# Designing an antibody Fv against a pentatricopeptide repeat-containing protein

Target, a pentatricopeptide repeat-containing protein from Mesangiospermae: MEMKGLLPSIVTYNSLLRKLCEAGQMKDANNLLNEMSDKKIEPDNVTCNTLINAYCKIGDMESAWKFRNKMLEGGLVQDQFTYKALIHGFCKTREMDKAKELLFETIS

Starting Fv, numbered sequentially along each chain: VH: DVQLQESGPSLVKPSQTLSLTCSVTGDAKNVNAWSWIRKFPGNRLEYMGFVNKEGNTLYNPSLKSRISITRDTSKNQYYLDLNSVTTEDTATYYCANGYLDYWGQGTLVTVSA VL: DIVLTQSPATLSVTPGNSVSLSCRASQSFPEVLHWYQQKSHESPRLLIKYVDERASGIPSRFSGSGSGTDFTLSINSVETEDFGMYFCQQLYGSIKTFGGGTKLEIK

In silico complex, binder last:
């Protein structure tokens, strides 16, 4: 509804989230996620992939996997961006067996 | 906010198909998936599966050949079909979102000859 | 699949006392473990998400803890509105499963 244009939408939240993650401001990104939850705005693929990619880039695979689980929990399907980020992250942290498993999932 | 209401028959005969509707009202544009869950006599909960905005489904393997979850986005309605029911399918059936933080009120379905 | 075993099956408590409810997993998994409350004639209500994070609007007397295979829901100073069923729920892979539940009842 246009009168609700003063309230952030999922597109607005995702844009802000991307900027915070690019700036390395992960605490602020998590605060934004809490705000989304309080407003009953569910994360979508863009939300989850943004966080997964951000954590993979800094090597925090535990947090990346948490958001991959949040993606599945909400009924979202892993897409090419999800697999790419996780595979690169596992390679970077030398968890090659996990990277290989994910690669084979994309091929099948 | 989003509100969920289950509807359908309260009594189904063995071997028939149990068909339920979840009607969604309120601002649901930000909800990505709709789930069905059931509670058996004796208070055991079972996650049955979901359908998401893109039409993808995931079903509990214990139900895989008997369950179908579909949607009609023009009506904001989501459907559960459970084939070939037995008395063991007697339960209270709930619809919910993917995160299971929004639940309908539930509807008791008894399977009896 | 991961089996969640909740104990005890029934817990009798006098209002004002504190209790702990147990959820044990058959194997370790990522800490996607949630707790739900279901009072009589109501739908389940999310209490605790991700082991220890209270859901919105949940009183501070509820808390969660645990890791590995052993998880606990604690209720400090039980109130009369707290009686009902409590379920733990996990996500392993894509499959959500619930524990068998603990019934909290008045002593």
């Amino acid at each position: 509804m246009e009168m609700k244009g003063l309230l952030p939408s999922i597109v607005t939240y995702n844009s802000l989230l991307r900027k915070l993650c690019e700036a390395g401001q992960m605490k602020d990104a998590n605060n934004l996620l809490n705000e989304m939850s309080d407003k009953k705005i569910e994360p979508d693929n863009v939300t989850c992939n943004t966080l997964i990619n951000a954590y993979c880039k800094i090597g925090d695979m535990e947090s990346a996997w948490k958001f991959r689980n949040k993606m599945l929990e909400g009924g979202l399907v892993q897409d090419q961006f999800t697999y790419k980020a996780l595979i690169h992250g596992f390679c970077k942290t030398r968890e090659m067996d996990k990277a290989k498993e994910l690669l084979f999932e994309t091929i099948s | 906010d989003v509100q969920l209401q289950e509807s359908g028959p309260s009594l189904v005969k063995p071997s028939q198909t149990l068909s339920l509707t979840c009607s969604v009202t309120g601002d649901a544009k930000n909800v990505n998936a709709w789930s069905w869950i059931r509670k058996f006599p004796g208070n055991r909960l079972e996650y049955m599966g979901f359908v998401n905005k893109e039409g993808n489904t995931l079903y509990n393997p214990s139900l895989k050949s008997r369950i179908s979850i579909t949607r009609d986005t023009s009506k904001n309605q989501y459907y559960l079909d459970l084939n070939s029911v037995t008395t063991e399918d007697t339960a209270t059936y709930y619809c919910a979102n993917g995160y299971l933080d929004y639940w309908g009120q539930g509807t008791l379905v008894t399977v009896s000859a | 699949d991961i089996v969640l075993t909740q104990s005890p099956a029934t817990l009798s408590v006098t209002p004002g006392n504190s209790v702990s409810l147990s959820c044990r997993a058959s194997q370790s998994f990522p800490e996607v473990l949630h707790w739900y409350q279901q009072k009589s004639h109501e739908s389940p209500r999310l209490l605790i998400k991700y082991v220890d994070e209270r859901a919105s609007g949940i009183p501070s007397r509820f808390s969660g803890s645990g890791s590995g295979t052993d998880f606990t829901l604690s209720i400090n100073s039980v109130e009369t509105e707290d009686f009902g069923m409590y379920f733990c729920q996990q996500l392993y892979g894509s499959i959500k499963t619930f524990g068998g539940g603990t019934k909290l009842e008045i002593k």

All structures and binding changes here were computed predictions, and none was measured at the bench.

## Step 1

Bearing VH Y99L + VH Y102I + VL K96Q, the binder was predicted to bind far less strongly than the starting design, which remained the running best. No reliable pose emerged. The ring of VH Y99, in CDR-H3, had lain against target E42, P43, K70, E73 and G74, and the residue had hydrogen-bonded to the K70 backbone. VH Y102 had touched target K40, and VL K96 had bonded to the target E73 backbone. Any of the three replacements could have been responsible.

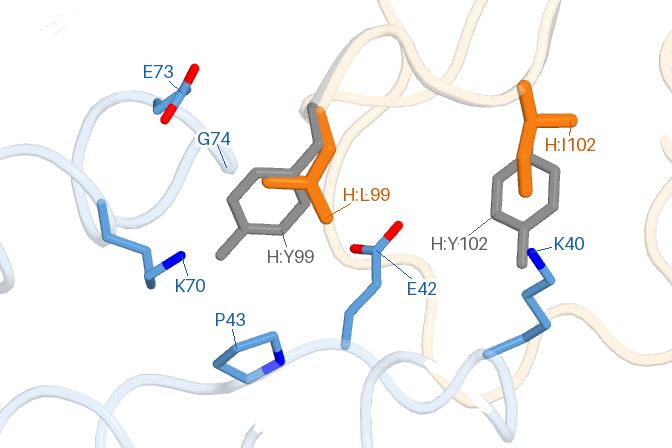
VH Y99L + VH Y102I on the earlier pose, with old side chains gray, new ones orange, and target K40, E42, P43, K70, E73 and G74 blue. Each close-up shows one of several predicted models, with close polar atoms joined by dashes; only those that persist from model to model count as bonds in the text.

## Step 2

Versus the running best, VH N32G + VH G98N was probably the weaker binder. VH N32, in CDR-H1, had hydrogen-bonded to target E42 and the P43 backbone and touched L76, whereas glycine only grazed G74 and G75. The new VH N98 bonded to the target E73 backbone, but the pose shifted and VL K96 lost its own bond there.

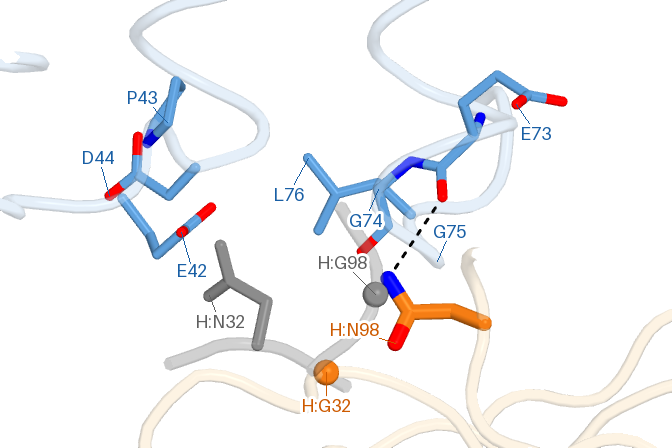
VH N32G + VH G98N near target E42, P43, E73, G74 and L76.

## Step 3

Modeling VH N32K + VH N52K suggested much poorer binding, with no dependable pose. The two asparagines had hydrogen-bonded to the target backbone, VH N32 at P43 and VH N52, in CDR-H2, at G75. Long, charged lysines may have been a poor fit so close to the main chain.

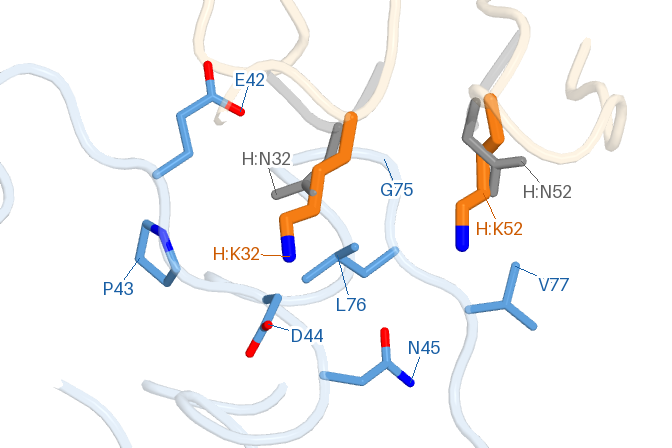
VH N32K + VH N52K on the earlier pose, beside target E42, P43, G75 and L76.

## Step 4

The next model carried VH N97Y + VH G98R, which appeared to impair binding. In CDR-H3, VH R98 formed a salt bridge with target E42, but VH Y97 lost the asparagine's hydrogen bond to that glutamate. VH Y99 also left E42, and VL Y50 lost its bond to target E73. The new charge pair apparently did not repay these losses.

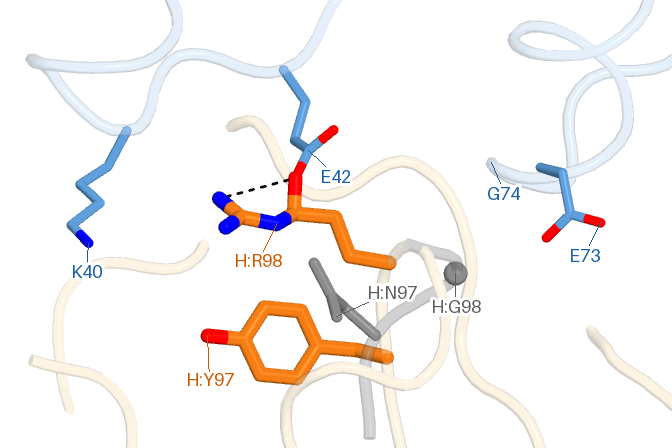
VH N97Y + VH G98R with target K40, E42, E73 and G74.

## Step 5

As for VH Y99N + VL H34D, the binder ended up with far worse predicted binding and no trustworthy pose. Asparagine lacked the broad ring of VH Y99. VL H34, in CDR-L1, had hydrogen-bonded to target E73, so aspartate there probably replaced a partner for that glutamate with a repelling charge.

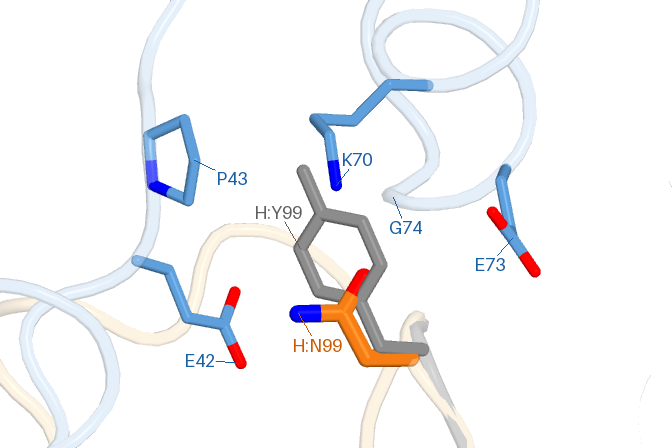
VH Y99N on the earlier pose, among target E42, P43, K70, E73 and G74.

## Step 6

The predicted effect of VH Y99G + VL Y50K was to weaken binding sharply, and the complex could not be placed with confidence. Glycine removed the VH Y99 side chain altogether. Lysine in CDR-L2 might have complemented target E73, but it displaced a tyrosine already hydrogen-bonded to that residue.

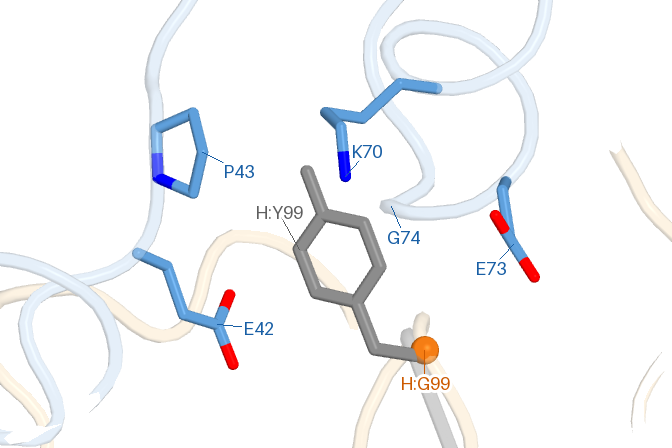
VH Y99G on the earlier pose, facing target E42, P43, K70, E73 and G74.

## Step 7

Bearing VH G98R + VH Y102F + VL K96N, the binder was expected to bind much less strongly. No credible pose was found. VH G98 had only brushed target E73 and G74, and VH Y102 had touched K40. Since VH R98 had allowed a pose in step 4, suspicion also fell on shortening VL K96, in CDR-L3, which had contacted target E73.

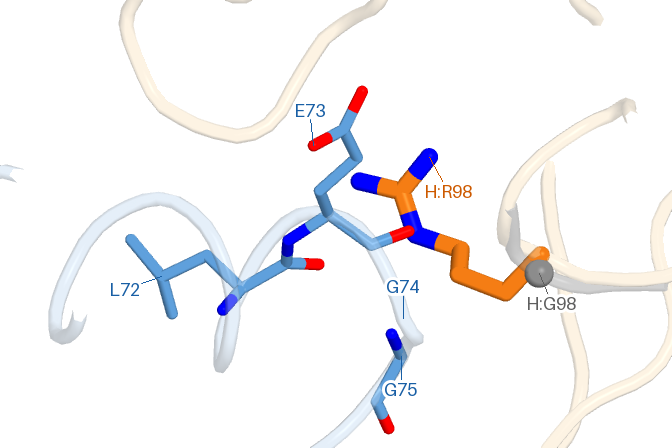
VH G98R on the earlier pose, next to target L72, E73, G74 and G75.

## Step 8

Versus the running best, VL G93Q + VL S94Y was probably the stronger binder, and both replacements were carried forward. In CDR-L3, VL S94 had scarcely reached target L72. Tyrosine rested against that leucine and hydrogen-bonded to target Q78 and E105, a natural fit for a nonpolar ring with a polar tip. VL Q93 made no lasting contact, so tyrosine was the likelier contributor, although it was not tested alone.

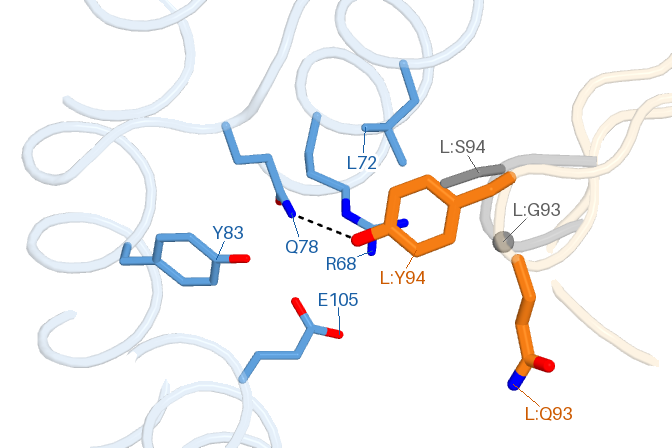
VL G93Q + VL S94Y with target R68, L72, Q78 and E105.

## Step 9

The prediction for VH F50A + VH N97R suggested far poorer binding and offered no reliable pose. VH F50, in CDR-H2, had covered target G75, where the absence of a side chain lets a ring approach closely. Alanine probably left a gap. Arginine replaced the asparagine bonded to target E42, and its favorable charge did not rescue the pair.

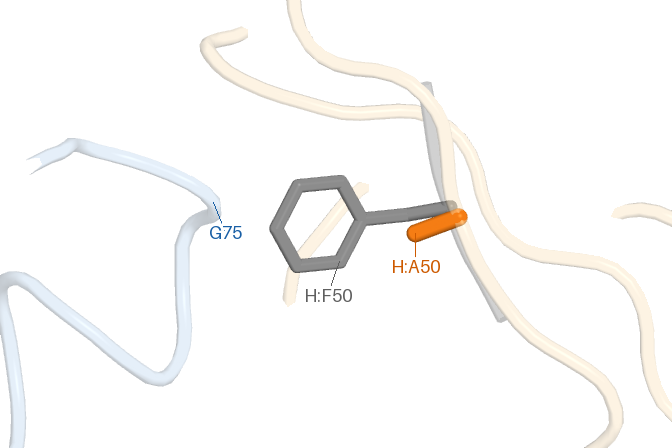
VH F50A on the earlier pose, opposite target G75.

## Step 10

Modeled here was VH N32V + VH N56Q + VL Y92R, which appeared to enhance binding and became the running best. VH V32 gave up asparagine's side-chain hydrogen bonds but kept the backbone bond to target E42 and nestled against E42, D44 and L76. Nearby, VH N30 gained a backbone-to-backbone bond with E42 and contact with target I41. VH Q56 still touched target V77, and VL R92 made no stable contact. A better-seated CDR-H1 was a plausible explanation, though no replacement was isolated.

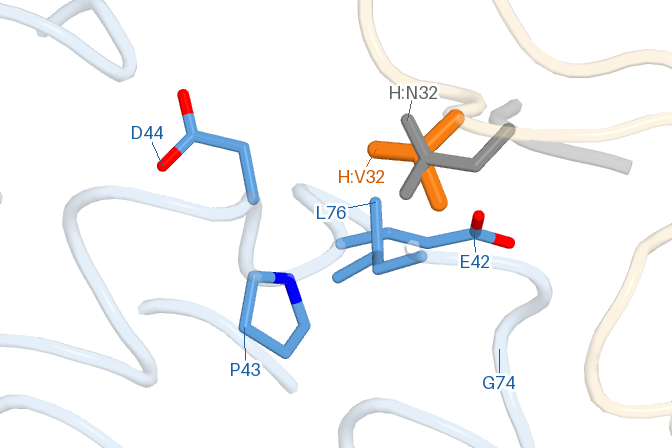
VH N32V beside target E42, P43, D44 and L76.

## Step 11

With VL E31Y + VL Y94V, the binder ended up binding far worse in the prediction. VL E31, in CDR-L1, had formed a salt bridge with target R68, and tyrosine bonded to target E62 instead. VL V94 retained target L72 but lost the V77 contact and Q78 backbone bond that tyrosine had made in the running best. Valine was probably too short to span them.

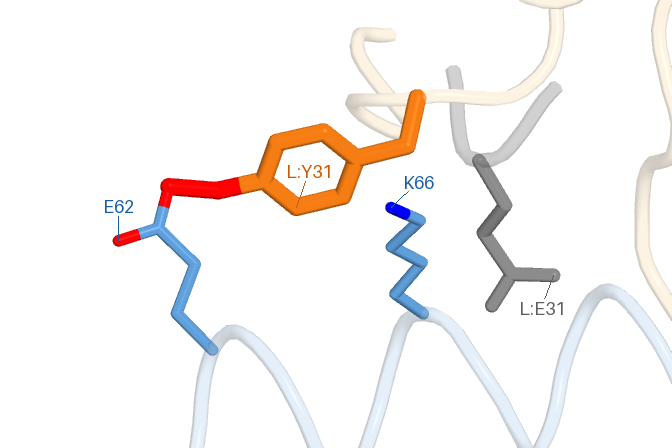
VL E31Y near target E62 and K66, with the old binder laid onto the new pose.

## Step 12

What VH Y99V + VL E31K did to modeled binding was weaken it greatly. Of the five target residues that the tyrosine had touched, VH V99 kept only E73, adding a backbone-to-backbone bond there. VL K31 lost the salt bridge to target R68, as would be expected from reversing the charge.

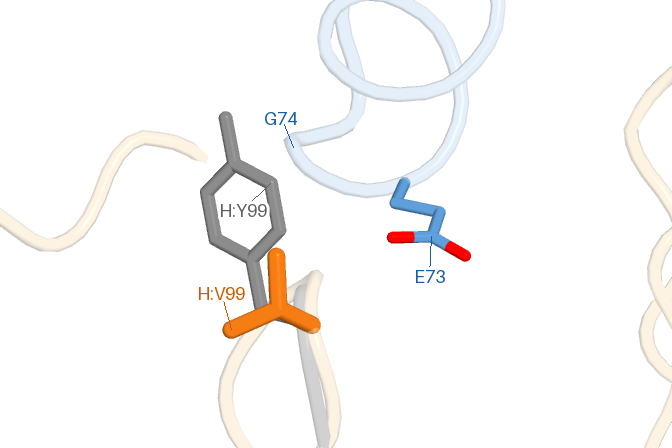
VH Y99V near target E73 and G74, with the old binder laid onto the new pose.

## Step 13

Bearing VH N52Q + VH Y102L, the binder was predicted to bind less strongly. VH Q52 preserved the hydrogen bond to the target G75 backbone, and VH L102 lost only a glancing contact with target E42. These contacts did not explain the decline.

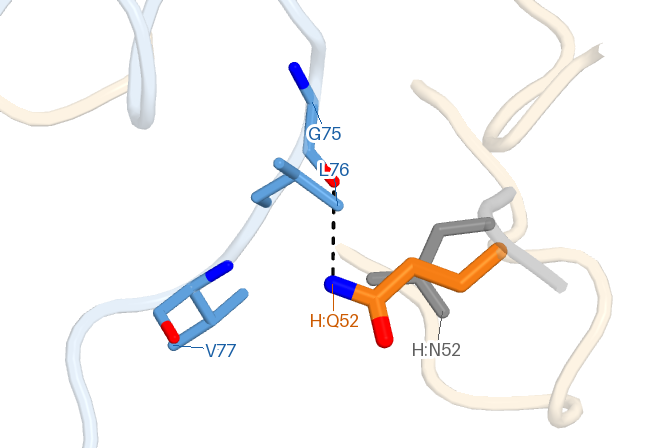
VH N52Q alongside target G75, L76 and V77.

## Step 14

Versus the running best, VH N97Q + VH Y102G was probably a much weaker binder. VH Q97 still hydrogen-bonded to target E42, and VH G102 gave up only a marginal contact, so the interface offered no clear cause. The longer amide or the flexible glycine might have unsettled CDR-H3.

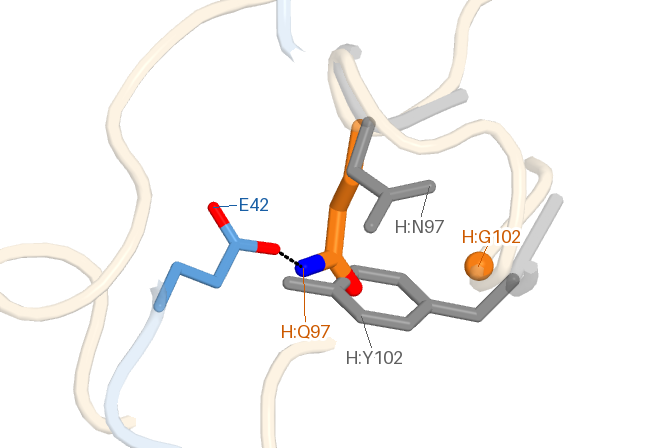
VH N97Q + VH Y102G around target E42.

## Step 15

Modeling VH N97D + VL Y94H suggested far poorer binding. VH D97 lost the bond to target E42, plausibly through repulsion between the acids, and VH N30 and VH V31 lost their contacts with E42 too. VL H94 touched target L72 and Q78 and bonded to E105, but no longer engaged V77 or the Q78 backbone.

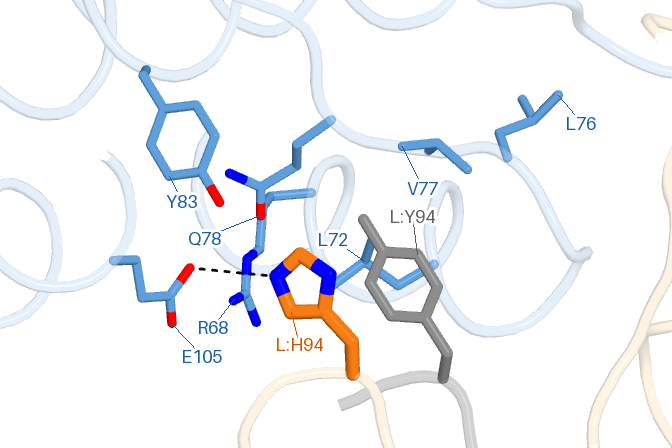
VL Y94H among target L72, V77, Q78 and E105.

## Step 16

This model held VH V31I + VH L58I, which appeared to enhance binding, and both replacements were kept. VH I31, in CDR-H1, lay against target E42 as valine had. VH I58, in CDR-H2, just reached target V77, whereas leucine had made no consistent contact. VH Y99 also regained its bond to the target K70 backbone, absent from the previous running best. These conservative replacements may have refined the fit.

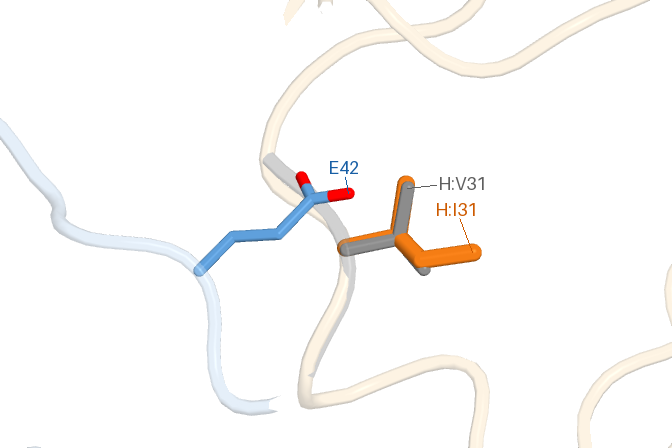
VH V31I next to target E42.

## Step 17

As for VH F50W + VH Y99K, the binder was expected to bind far worse. VH W50 touched target G75 and V77 just as phenylalanine had. VH K99 exchanged the tyrosine's broad contact for a salt bridge with target E42, while VH N30 and VH I31 lost their hold on the target. A second new salt bridge, from VL R92 to target E101, did not compensate.

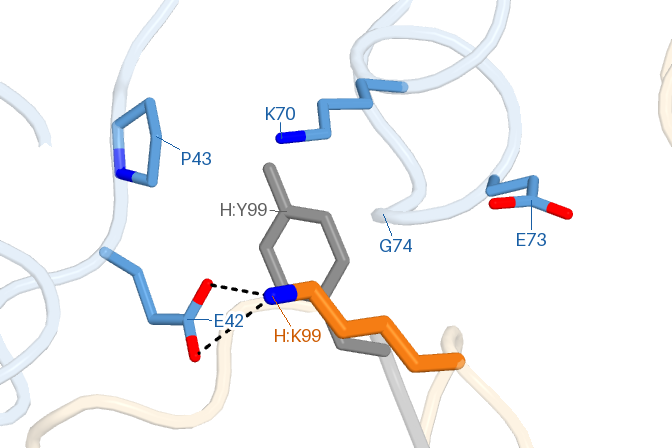
VH Y99K with target E42, P43, K70, E73 and G74.

## Step 18

The computed effect of VH N97H + VL V32K was to weaken binding severely, leaving no dependable pose. Histidine replaced the amide bonded to target E42. VL V32, in CDR-L1, had lightly touched target N69 and E73, and lysine might have crowded that spot.

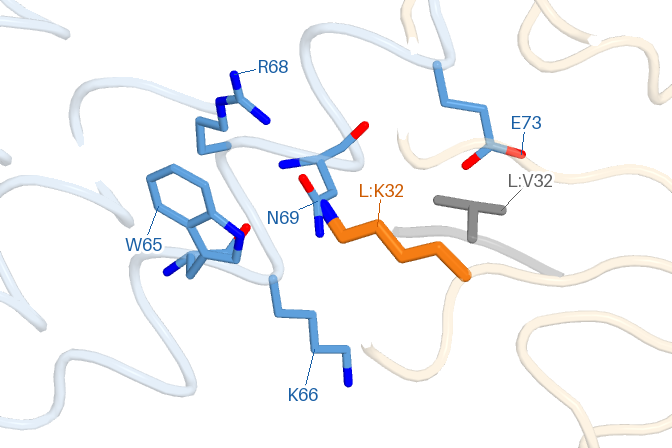
VL V32K on the earlier pose, near target W65, R68, N69 and E73.

## The final design and what the target favors

The overall best came from step 16 and was predicted to bind far better than the start, with a confidently modeled interface. It carried VH V31I + VH N32V + VH N56Q + VH L58I + VL Y92R + VL G93Q + VL S94Y.

Final sequence: VH: DVQLQESGPSLVKPSQTLSLTCSVTGDAKNIVAWSWIRKFPGNRLEYMGFVNKEGQTIYNPSLKSRISITRDTSKNQYYLDLNSVTTEDTATYYCANGYLDYWGQGTLVTVSA VL: DIVLTQSPATLSVTPGNSVSLSCRASQSFPEVLHWYQQKSHESPRLLIKYVDERASGIPSRFSGSGSGTDFTLSINSVETEDFGMYFCQQLRQYIKTFGGGTKLEIK

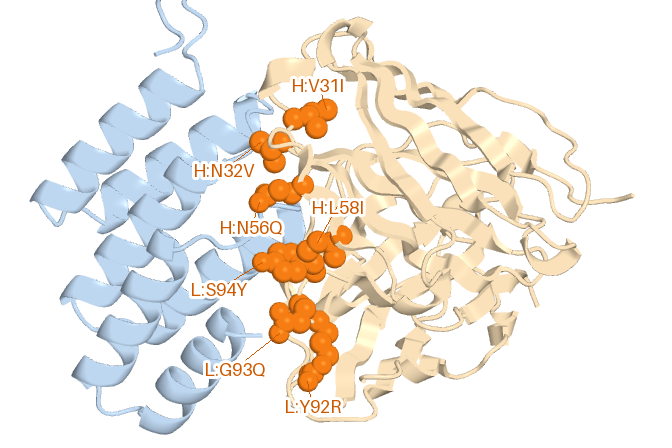
The final complex, with the target pale blue, the binder pale orange, and side chains that differ from the start as orange spheres.

The predictions favored a binder that engaged two target glutamates, E42 and E73, and covered the stretch from L72 to Q78. Around target E42, they favored the short, neutral amide of VH N97, backbone bonds from CDR-H1, and branched nonpolar side chains at VH 31 and 32. Around target E73, they favored keeping the hydrogen-bonding partners VL H34, VL Y50 and VL K96.

Aromatic rings carried much of the remaining interface. VH Y99 spanned both glutamates, VH F50 covered target G75 and V77, and VL Y94 joined contact with target L72 and V77 to a bond with the Q78 backbone. Beside VH F50, the amide of VH N52 bonded to the target G75 backbone.

Every variant that replaced VH Y99, VH N97, VH Y102, VH G98, VL E31 or the newly introduced VL Y94 had poorer predicted binding, although each carried several replacements, so individual blame remained an inference. The predictions argued against shrinking the interface rings, placing acids beside the target's glutamates, and trading existing contacts for new salt bridges. The predicted gains came with that core left intact and the residues around it extended or refitted.